The binder covers a patch of helix, strand and loop on a bacterial polymerase beta nucleotidyltransferase domain-containing protein. Exposed leucines give this surface a greasy area, with acidic side chains and the backbone of a strand nearby.

The target's sequence is: MNSDLSHETLIHRLQTFFVHNHEGIVCAYLYGSVARGEAHRDSDIDIAVLYVEEPPPTLDGLGLDLGSALEQYVGQPVDVAVLNRAPVDLVHRVLRDGQLLCDHNPSARIRFEVQARNAYFDLLPYLRQYRRVTRSSKP

The starting design, a 73-residue minibinder, is: SIEAARRLFRRAERMLRRYQADVPPSDHIELGRRVLRSFGVKPPEKVSQDLRTLEGVEEYFDFVLEEIRRRLQ

Modelled complex:
């Protein structure tokens, strides 16, 4: 039944969700193929969220239950990325391609975007020169 | 439903791939226990799978789903 929600209708549903489910959230983005207008019927909806405080590195803190709630709400598979802990490349891609769904704290959002952009550019020469293996790096 | 549990486990597995090794094994154990309890199935006292690896987590989640299937028959 939800096989062909218009882009505008999907955006409005997602925005409505975040009006009612915004505890601790600075902002959220739609990104990926849906945001670029390149989605197929079987494409996941890619959602990124920024929290006020960095969530713990647990399944719930990384968006497990949020993803389930969004999927139930829109009737399509949803993938959630928590920007507070996401890899620099993923954050960059979200900010490049993303469409803002909600913005509950513009100052915090702007600070995050500036910090993320700077982190990406600081890392860019290193990434171009060497392939980085970042698997299981822990302090 | 069991289909919902399966989707939840597939999401958890995707998170492991994205954040790689940031999620502690105890979280996967607790997720499996939460799902088992929601079907009225008593969780096992220990987990034999190696939850430090994605393969082990996948095996554990498959074990949980099979336990539920067995109890519902």

The binder meets the target with its first two helices and the loop between them. Each trial makes one or more swaps in the running best, beginning with this design. However believable they look, all the structures and outcomes here are computed, not measured.

What happens with Ala12Glu, in the binder's first helix? Predicted affinity falls sharply. The binder's Ala12 lies against the target's Leu59, whereas the glutamate variant yields no reliable model of the complex. There are no new contacts to inspect, but a larger, charged side chain probably fits poorly against a leucine.

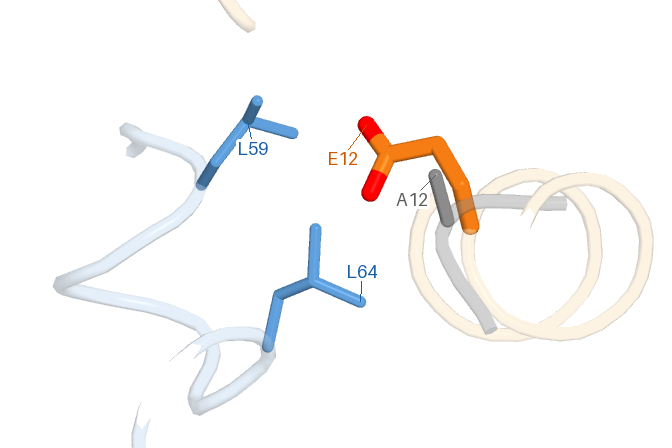
Ala12Glu beside the target's Leu59 and Leu64, with the old side chain gray, the new one orange and the target's residues blue. Throughout, dashed lines are the polar contacts of just the one model drawn; only those that persist from model to model count as bonds in the text.

How does Arg18Asn, further along that helix, fare? It is predicted to bind worse. The binder's Arg18 forms a salt bridge with the target's Asp79 and a hydrogen bond to the backbone of its Val80. Asparagine only grazes the target's Leu90, apparently lacking the reach and charge for those bonds.

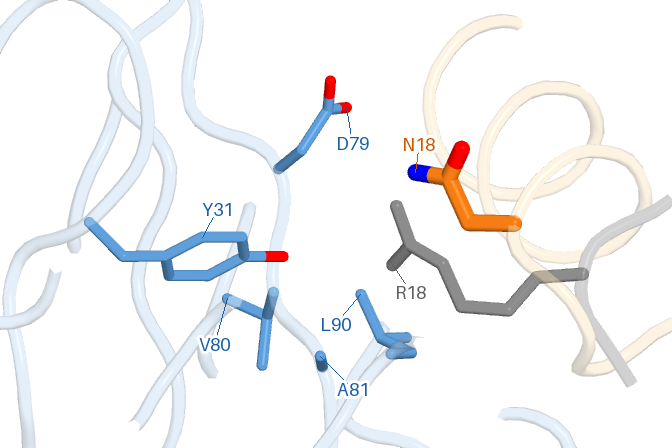
Arg18Asn with the target's Tyr31, Asp79, Val80, Ala81 and Leu90.

What if Ala12Met and Arg18His are made together? The pair is computed to be strongly unfavorable. The variant cannot be placed on the target with confidence. Methionine may crowd the target's Leu59, and histidine is a short, mostly neutral stand-in for the arginine that reaches its Asp79, but their separate shares are unknown.

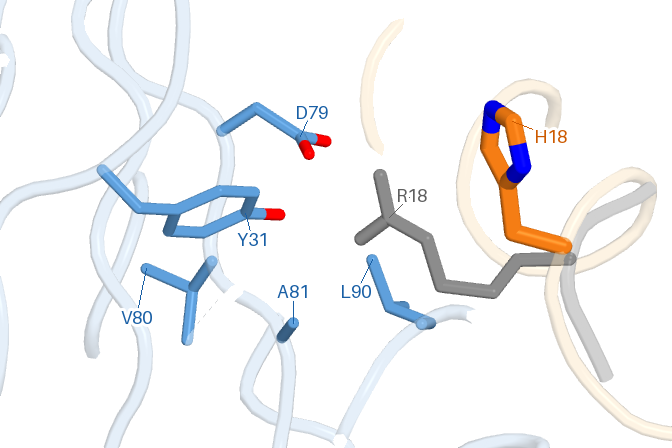
Arg18His, laid onto the earlier design's pose, near the target's Asp79, Val80, Ala81 and Leu90.

What does His28Phe do in the binder's second helix? Predicted binding is improved. Both rings rest on the target's Leu59, so the contact partner stays the same. The likely difference is chemical: histidine carries polar nitrogens, while phenylalanine offers the leucine a wholly nonpolar face. This design becomes the running best.

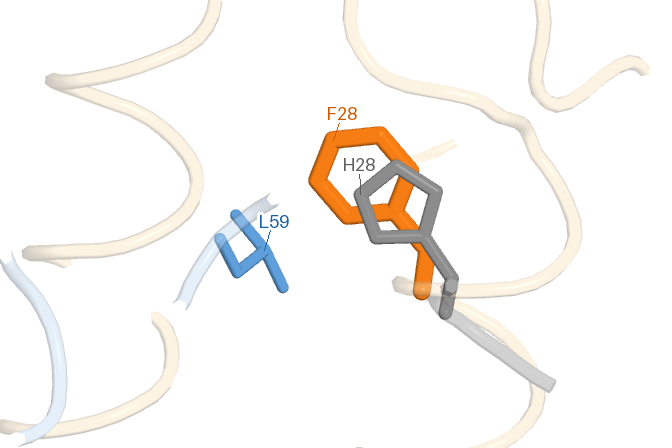
His28Phe next to the target's Leu59.

Does Leu8Ile, in the first helix, make a difference? Predicted binding is essentially unchanged. Either side chain sits against the target's Leu64, and the two are alike in size and greasiness, so the branching seems to matter little. The running best keeps Leu8.

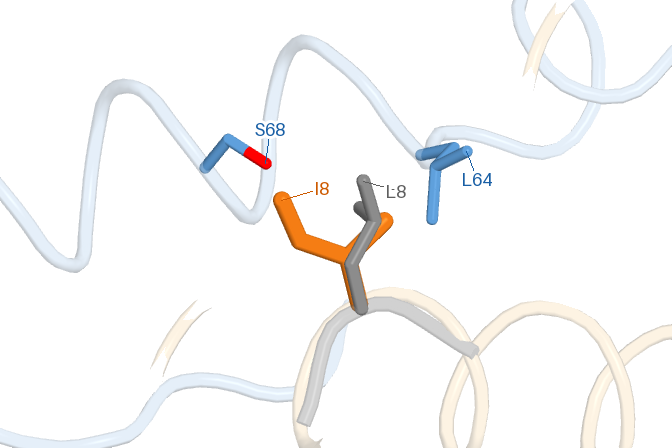
Leu8Ile with the target's Leu64 and Ser68.

How do Arg7Asn, Tyr19Phe and Asp27Phe fare as a set? They come out behind in the prediction. The binder's Asn7 gives up the salt bridge to the target's Glu71. In the binder's loop, Phe19 stays by the target's Arg85 and Ala86 and adds Pro87, but leaves Leu62 and has no hydroxyl to bond to the backbone of Val82. Phe27 spreads onto the target's Leu62 and Leu64 while losing aspartate's hydrogen bond to the Leu59 backbone. The binder's Arg18 also loses its backbone bond. Extra nonpolar contact apparently fails to repay these polar losses, though no swap can be singled out.

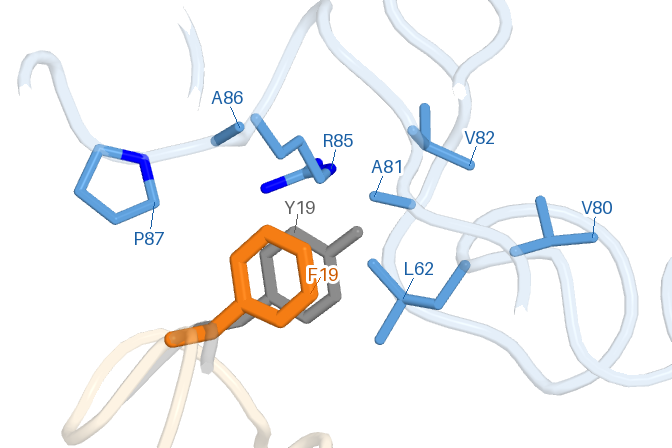
Tyr19Phe among the target's Leu62, Val82, Arg85, Ala86 and Pro87.

What about Asp22Gly with Val23Ile, both in the binder's loop? Predicted affinity rises. Position 22 only brushes the target's Pro57, before and after. Val23 touches the target's Leu59, while the longer Ile23 reaches Leu62 as well, and the binder's Met15 gains contact with Leu59. Fuller packing is a plausible cause, although glycine may also ease the loop's turn. Both swaps join the running best.

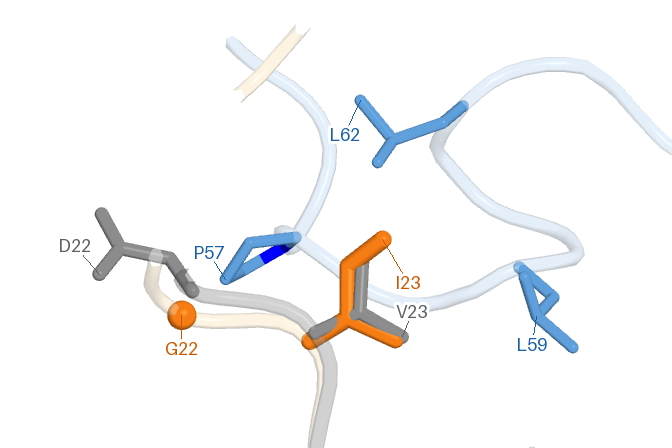
Val23Ile and Asp22Gly near the target's Pro57, Leu59 and Leu62.

Does Leu8Ile behave differently alongside this altered loop? Predicted affinity again holds level. Isoleucine keeps leucine's contact with the target's Leu64. The binder's Arg11 picks up a hydrogen bond to the backbone of the target's Val78, without evident benefit, and the swap is left out.

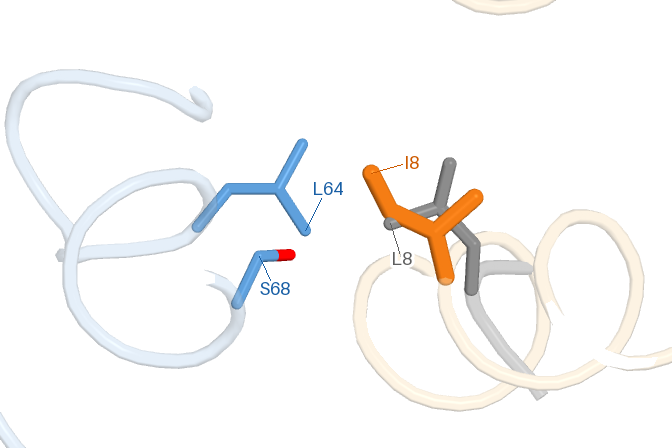
Leu8Ile beside the target's Leu64 and Ser68.

What follows from Arg7Lys, Tyr19Phe and Asp27Tyr together? The design is predicted to bind far worse. The binder shifts on the target, and its Lys7 pairs with the target's Asp44 in place of Glu71. Phe19 and Tyr27 lose the hydrogen bonds to the backbone of the target's Val82 and Leu59, respectively. Some new contacts form, but the binder's Leu8 and Ala12 come away from their leucine partners, and its Arg11 lets go of the target's Ser68. The replaced residues may jointly hold the binder in register.

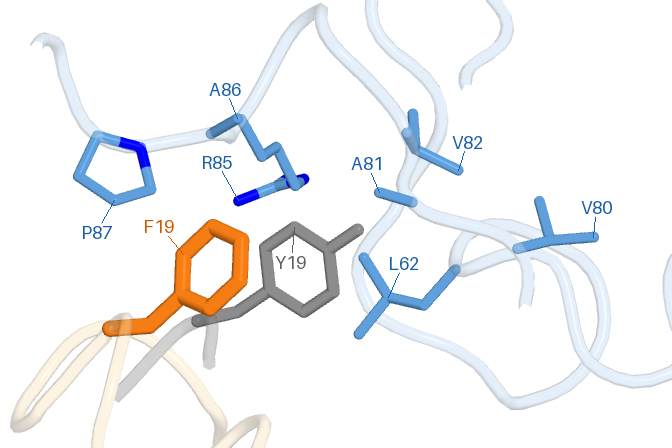
Tyr19Phe with the target's Leu62, Val82, Arg85, Ala86 and Pro87.

How does the binder take Arg11Ser plus Phe28Leu? Predicted binding stays about the same. Its Arg11 makes a hydrogen bond to the target's Ser68 and a salt bridge to Glu71, while serine merely skims Leu64. Leu28 retains the contact with the target's Leu59, though the binder's Ala12 loses it. Either Arg11's bonds are worth little, perhaps because the binder's Arg7 also pairs with Glu71 in the running best, or the swaps offset each other. Neither is kept.

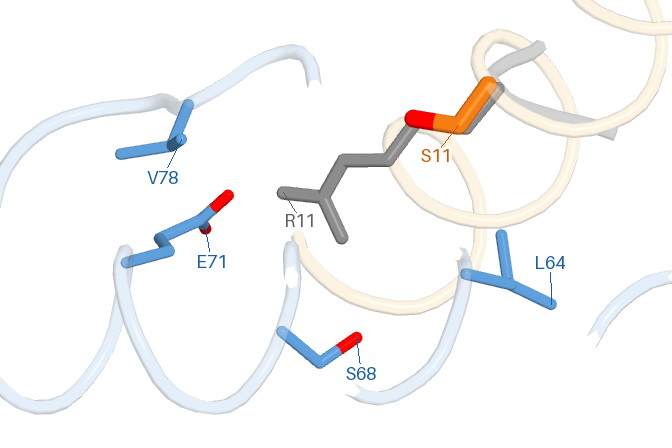
Arg11Ser near the target's Leu64, Ser68, Glu71 and Val78.

What is the effect of Val64Ala, in the binder's third helix? The swap is computed to be neutral. Neither valine nor alanine makes lasting contact with the target, which fits the lack of effect. The running best stays as it is.

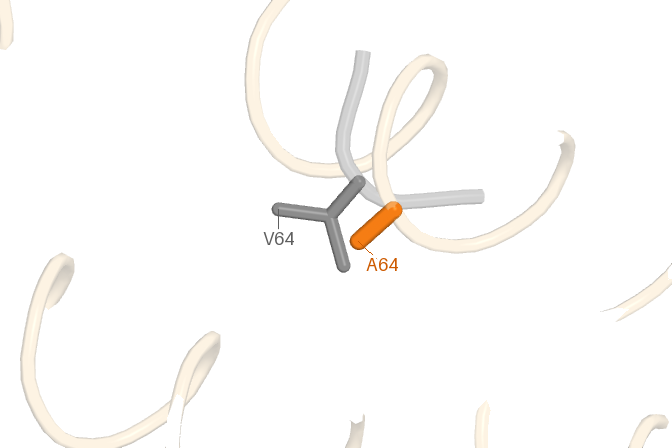
Val64Ala, with no target residue close enough to be drawn.

And if Val64Ala comes with Met15Ile and Glu67Leu? This combination comes out ahead in the prediction. The binder's Met15 touches the target's Leu59, Leu62, Gly63 and Leu64, and Ile15 keeps the leucines while dropping the glycine. The binder's Arg11 also settles against the target's Gly67. A stiffer nonpolar side chain may suit the leucine cluster, but Leu67, which like Ala64 stays clear of the target, could help through the binder's own fold. Only Val64Ala has been tried alone, so the credit remains uncertain. All three are carried forward.

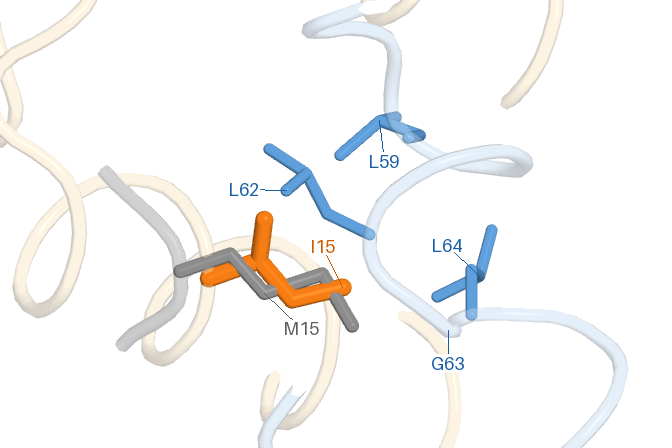
Met15Ile against the target's Leu59, Leu62, Gly63 and Leu64.

Does reversing a charge with Lys46Glu matter? Predicted affinity hardly moves. This position lies in a binder loop and has no persistent partner on the target with either charge, so there is no salt bridge to make or break. Lys46 stays.

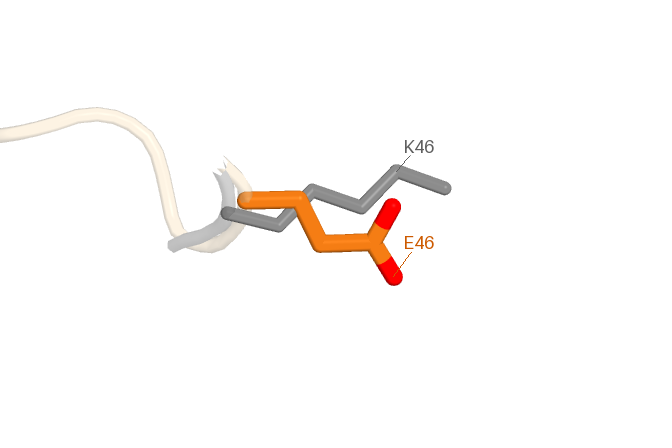
Lys46Glu, with no target residue near enough to show.

What comes of pairing Leu8Ile with Ser48Arg? The pair finishes level with the running best in the prediction. Position 8 again rests on the target's Leu64, and position 48, in a binder loop, stays off the target as serine or arginine. The added positive charge seems to find no use there, and neither swap is adopted.

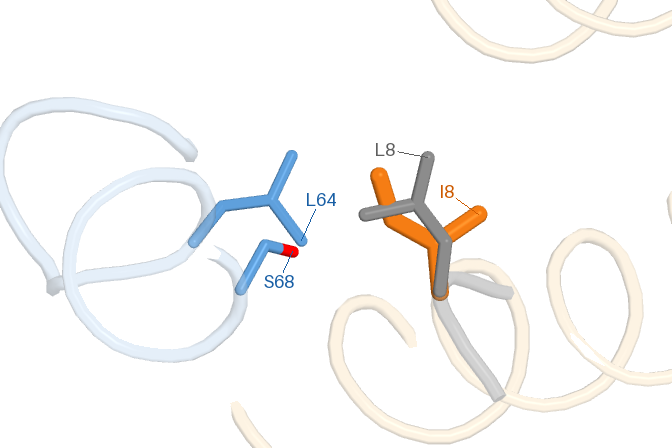
Leu8Ile near the target's Leu64 and Ser68.

How do Arg18Tyr and Tyr19His work out? Predicted binding is reduced. The binder's Tyr18 still touches the target's Leu90, but loses arginine's salt bridge to Asp79, hydrogen bond to the Val80 backbone and contact with Ala81. His19 keeps tyrosine's packing against the target's Leu62, Arg85 and Ala86, yet misses the backbone of Val82. Rings at these positions seem able to supply packing without replacing the polar links.

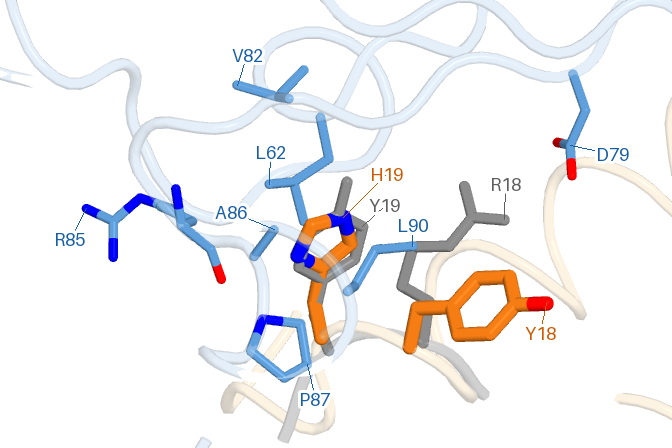
Tyr19His and Arg18Tyr with the target's Leu62, Asp79, Val82, Arg85, Ala86 and Leu90.

What do Ala12Val, Gln20Gly and Ile23Val do together? They are computed to be unfavorable. The binder's Val12 touches the target's Leu64 in addition to Leu59, Val23 falls short of Leu62, and position 20, in the loop, has no regular target contact either way. Elsewhere, the binder's Ile15 leaves the target's Leu59, its Arg11 leaves Gly67, and its Arg34 loses a salt bridge to Asp65. Valine at 12 may be wedging the surfaces apart, though the loop swaps could contribute.

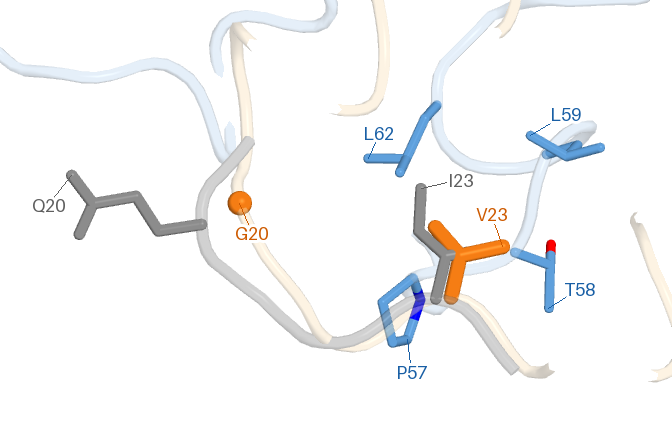
Ile23Val and Gln20Gly near the target's Pro57, Thr58, Leu59 and Leu62.

What if Ala12Val and Gln20Gly are joined by Glu30Arg instead? Predicted affinity falls here too. Position 30, in the binder's second helix, does not engage the target before or after. Val12 again adds the target's Leu64, and the binder's Ile15, Arg11 and Arg34 lose the same contacts even with Ile23 in place. That points to the shared swaps. Crowding at 12 would agree with the glutamate and methionine trials, but a loop loosened by Gly20 cannot be excluded.

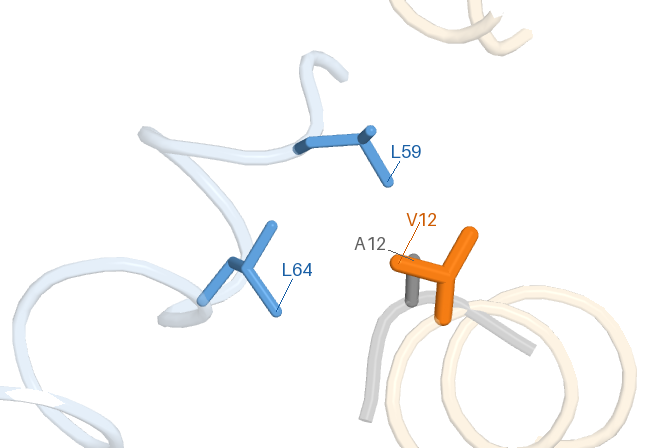
Ala12Val beside the target's Leu59 and Leu64.

How does the set of Tyr19Phe, Gly22Pro and Phe28Tyr fare? It is predicted to bind worse. The binder's Phe19 keeps tyrosine's nonpolar contacts and adds packing against the target's Ala81 and Val82, but the hydrogen bond to the Val82 backbone is gone. Pro22, like glycine, only skims the target's Pro57, and Tyr28 still meets Leu59. The lost bond is a recurring suspect, though a stiffer loop or a hydroxyl near the leucine could also cost something.

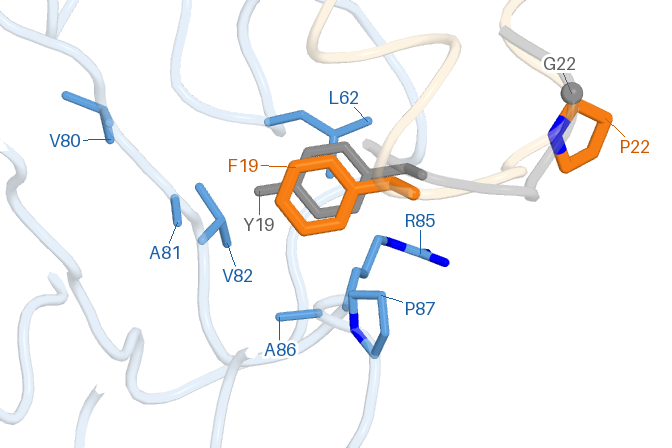
Tyr19Phe and Gly22Pro with the target's Leu62, Ala81, Val82, Arg85 and Ala86.

The best design overall carries Met15Ile, Asp22Gly, Val23Ile, His28Phe, Val64Ala and Glu67Leu. It is predicted to bind far better than the starting design, and its interface is modelled with confidence.

Its sequence is: SIEAARRLFRRAERILRRYQAGIPPSDFIELGRRVLRSFGVKPPEKVSQDLRTLEGVEEYFDFALELIRRRLQ

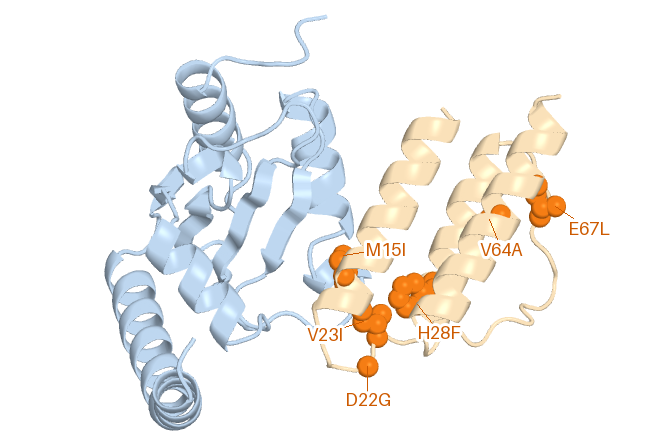
The whole final complex, with the target pale blue, the binder pale orange and the side chains that differ from the start as orange spheres.

The predictions favor a close nonpolar cover over the target's Leu59, Leu62 and Leu64, supplied by the binder's Leu8, Ala12, Ile15, Ile23, Phe28 and Leu31. Position 8 accepts leucine or isoleucine. At 28, phenylalanine is favored over histidine, and leucine appears tolerable. Isoleucine at 15 and 23 belongs to favorable combinations, without being tested alone. Position 12 seems best kept small, since every variant with something larger than alanine comes out behind, the lone glutamate swap by a wide margin.

Around this patch, the predictions favor polar side chains that reach specific partners. The clearest case is the binder's Arg18, which binds the target's Asp79 and the backbone of Val80. Its Tyr19, bonded to the target's Val82 backbone, Asp27, bonded to the Leu59 backbone, and Arg7, paired with Glu71, also look worth keeping, although they are only ever changed alongside other residues. The binder's Arg14 holds salt bridges to the target's Asp44 and Asp79, as its Arg34 does to Asp65, but neither is tested, while Arg11 may be dispensable. The changes to avoid, by these predictions, are adding bulk or charge at 12, replacing the arginine at 18, and giving up hydrogen bonds to the target's backbone in exchange for more nonpolar contact.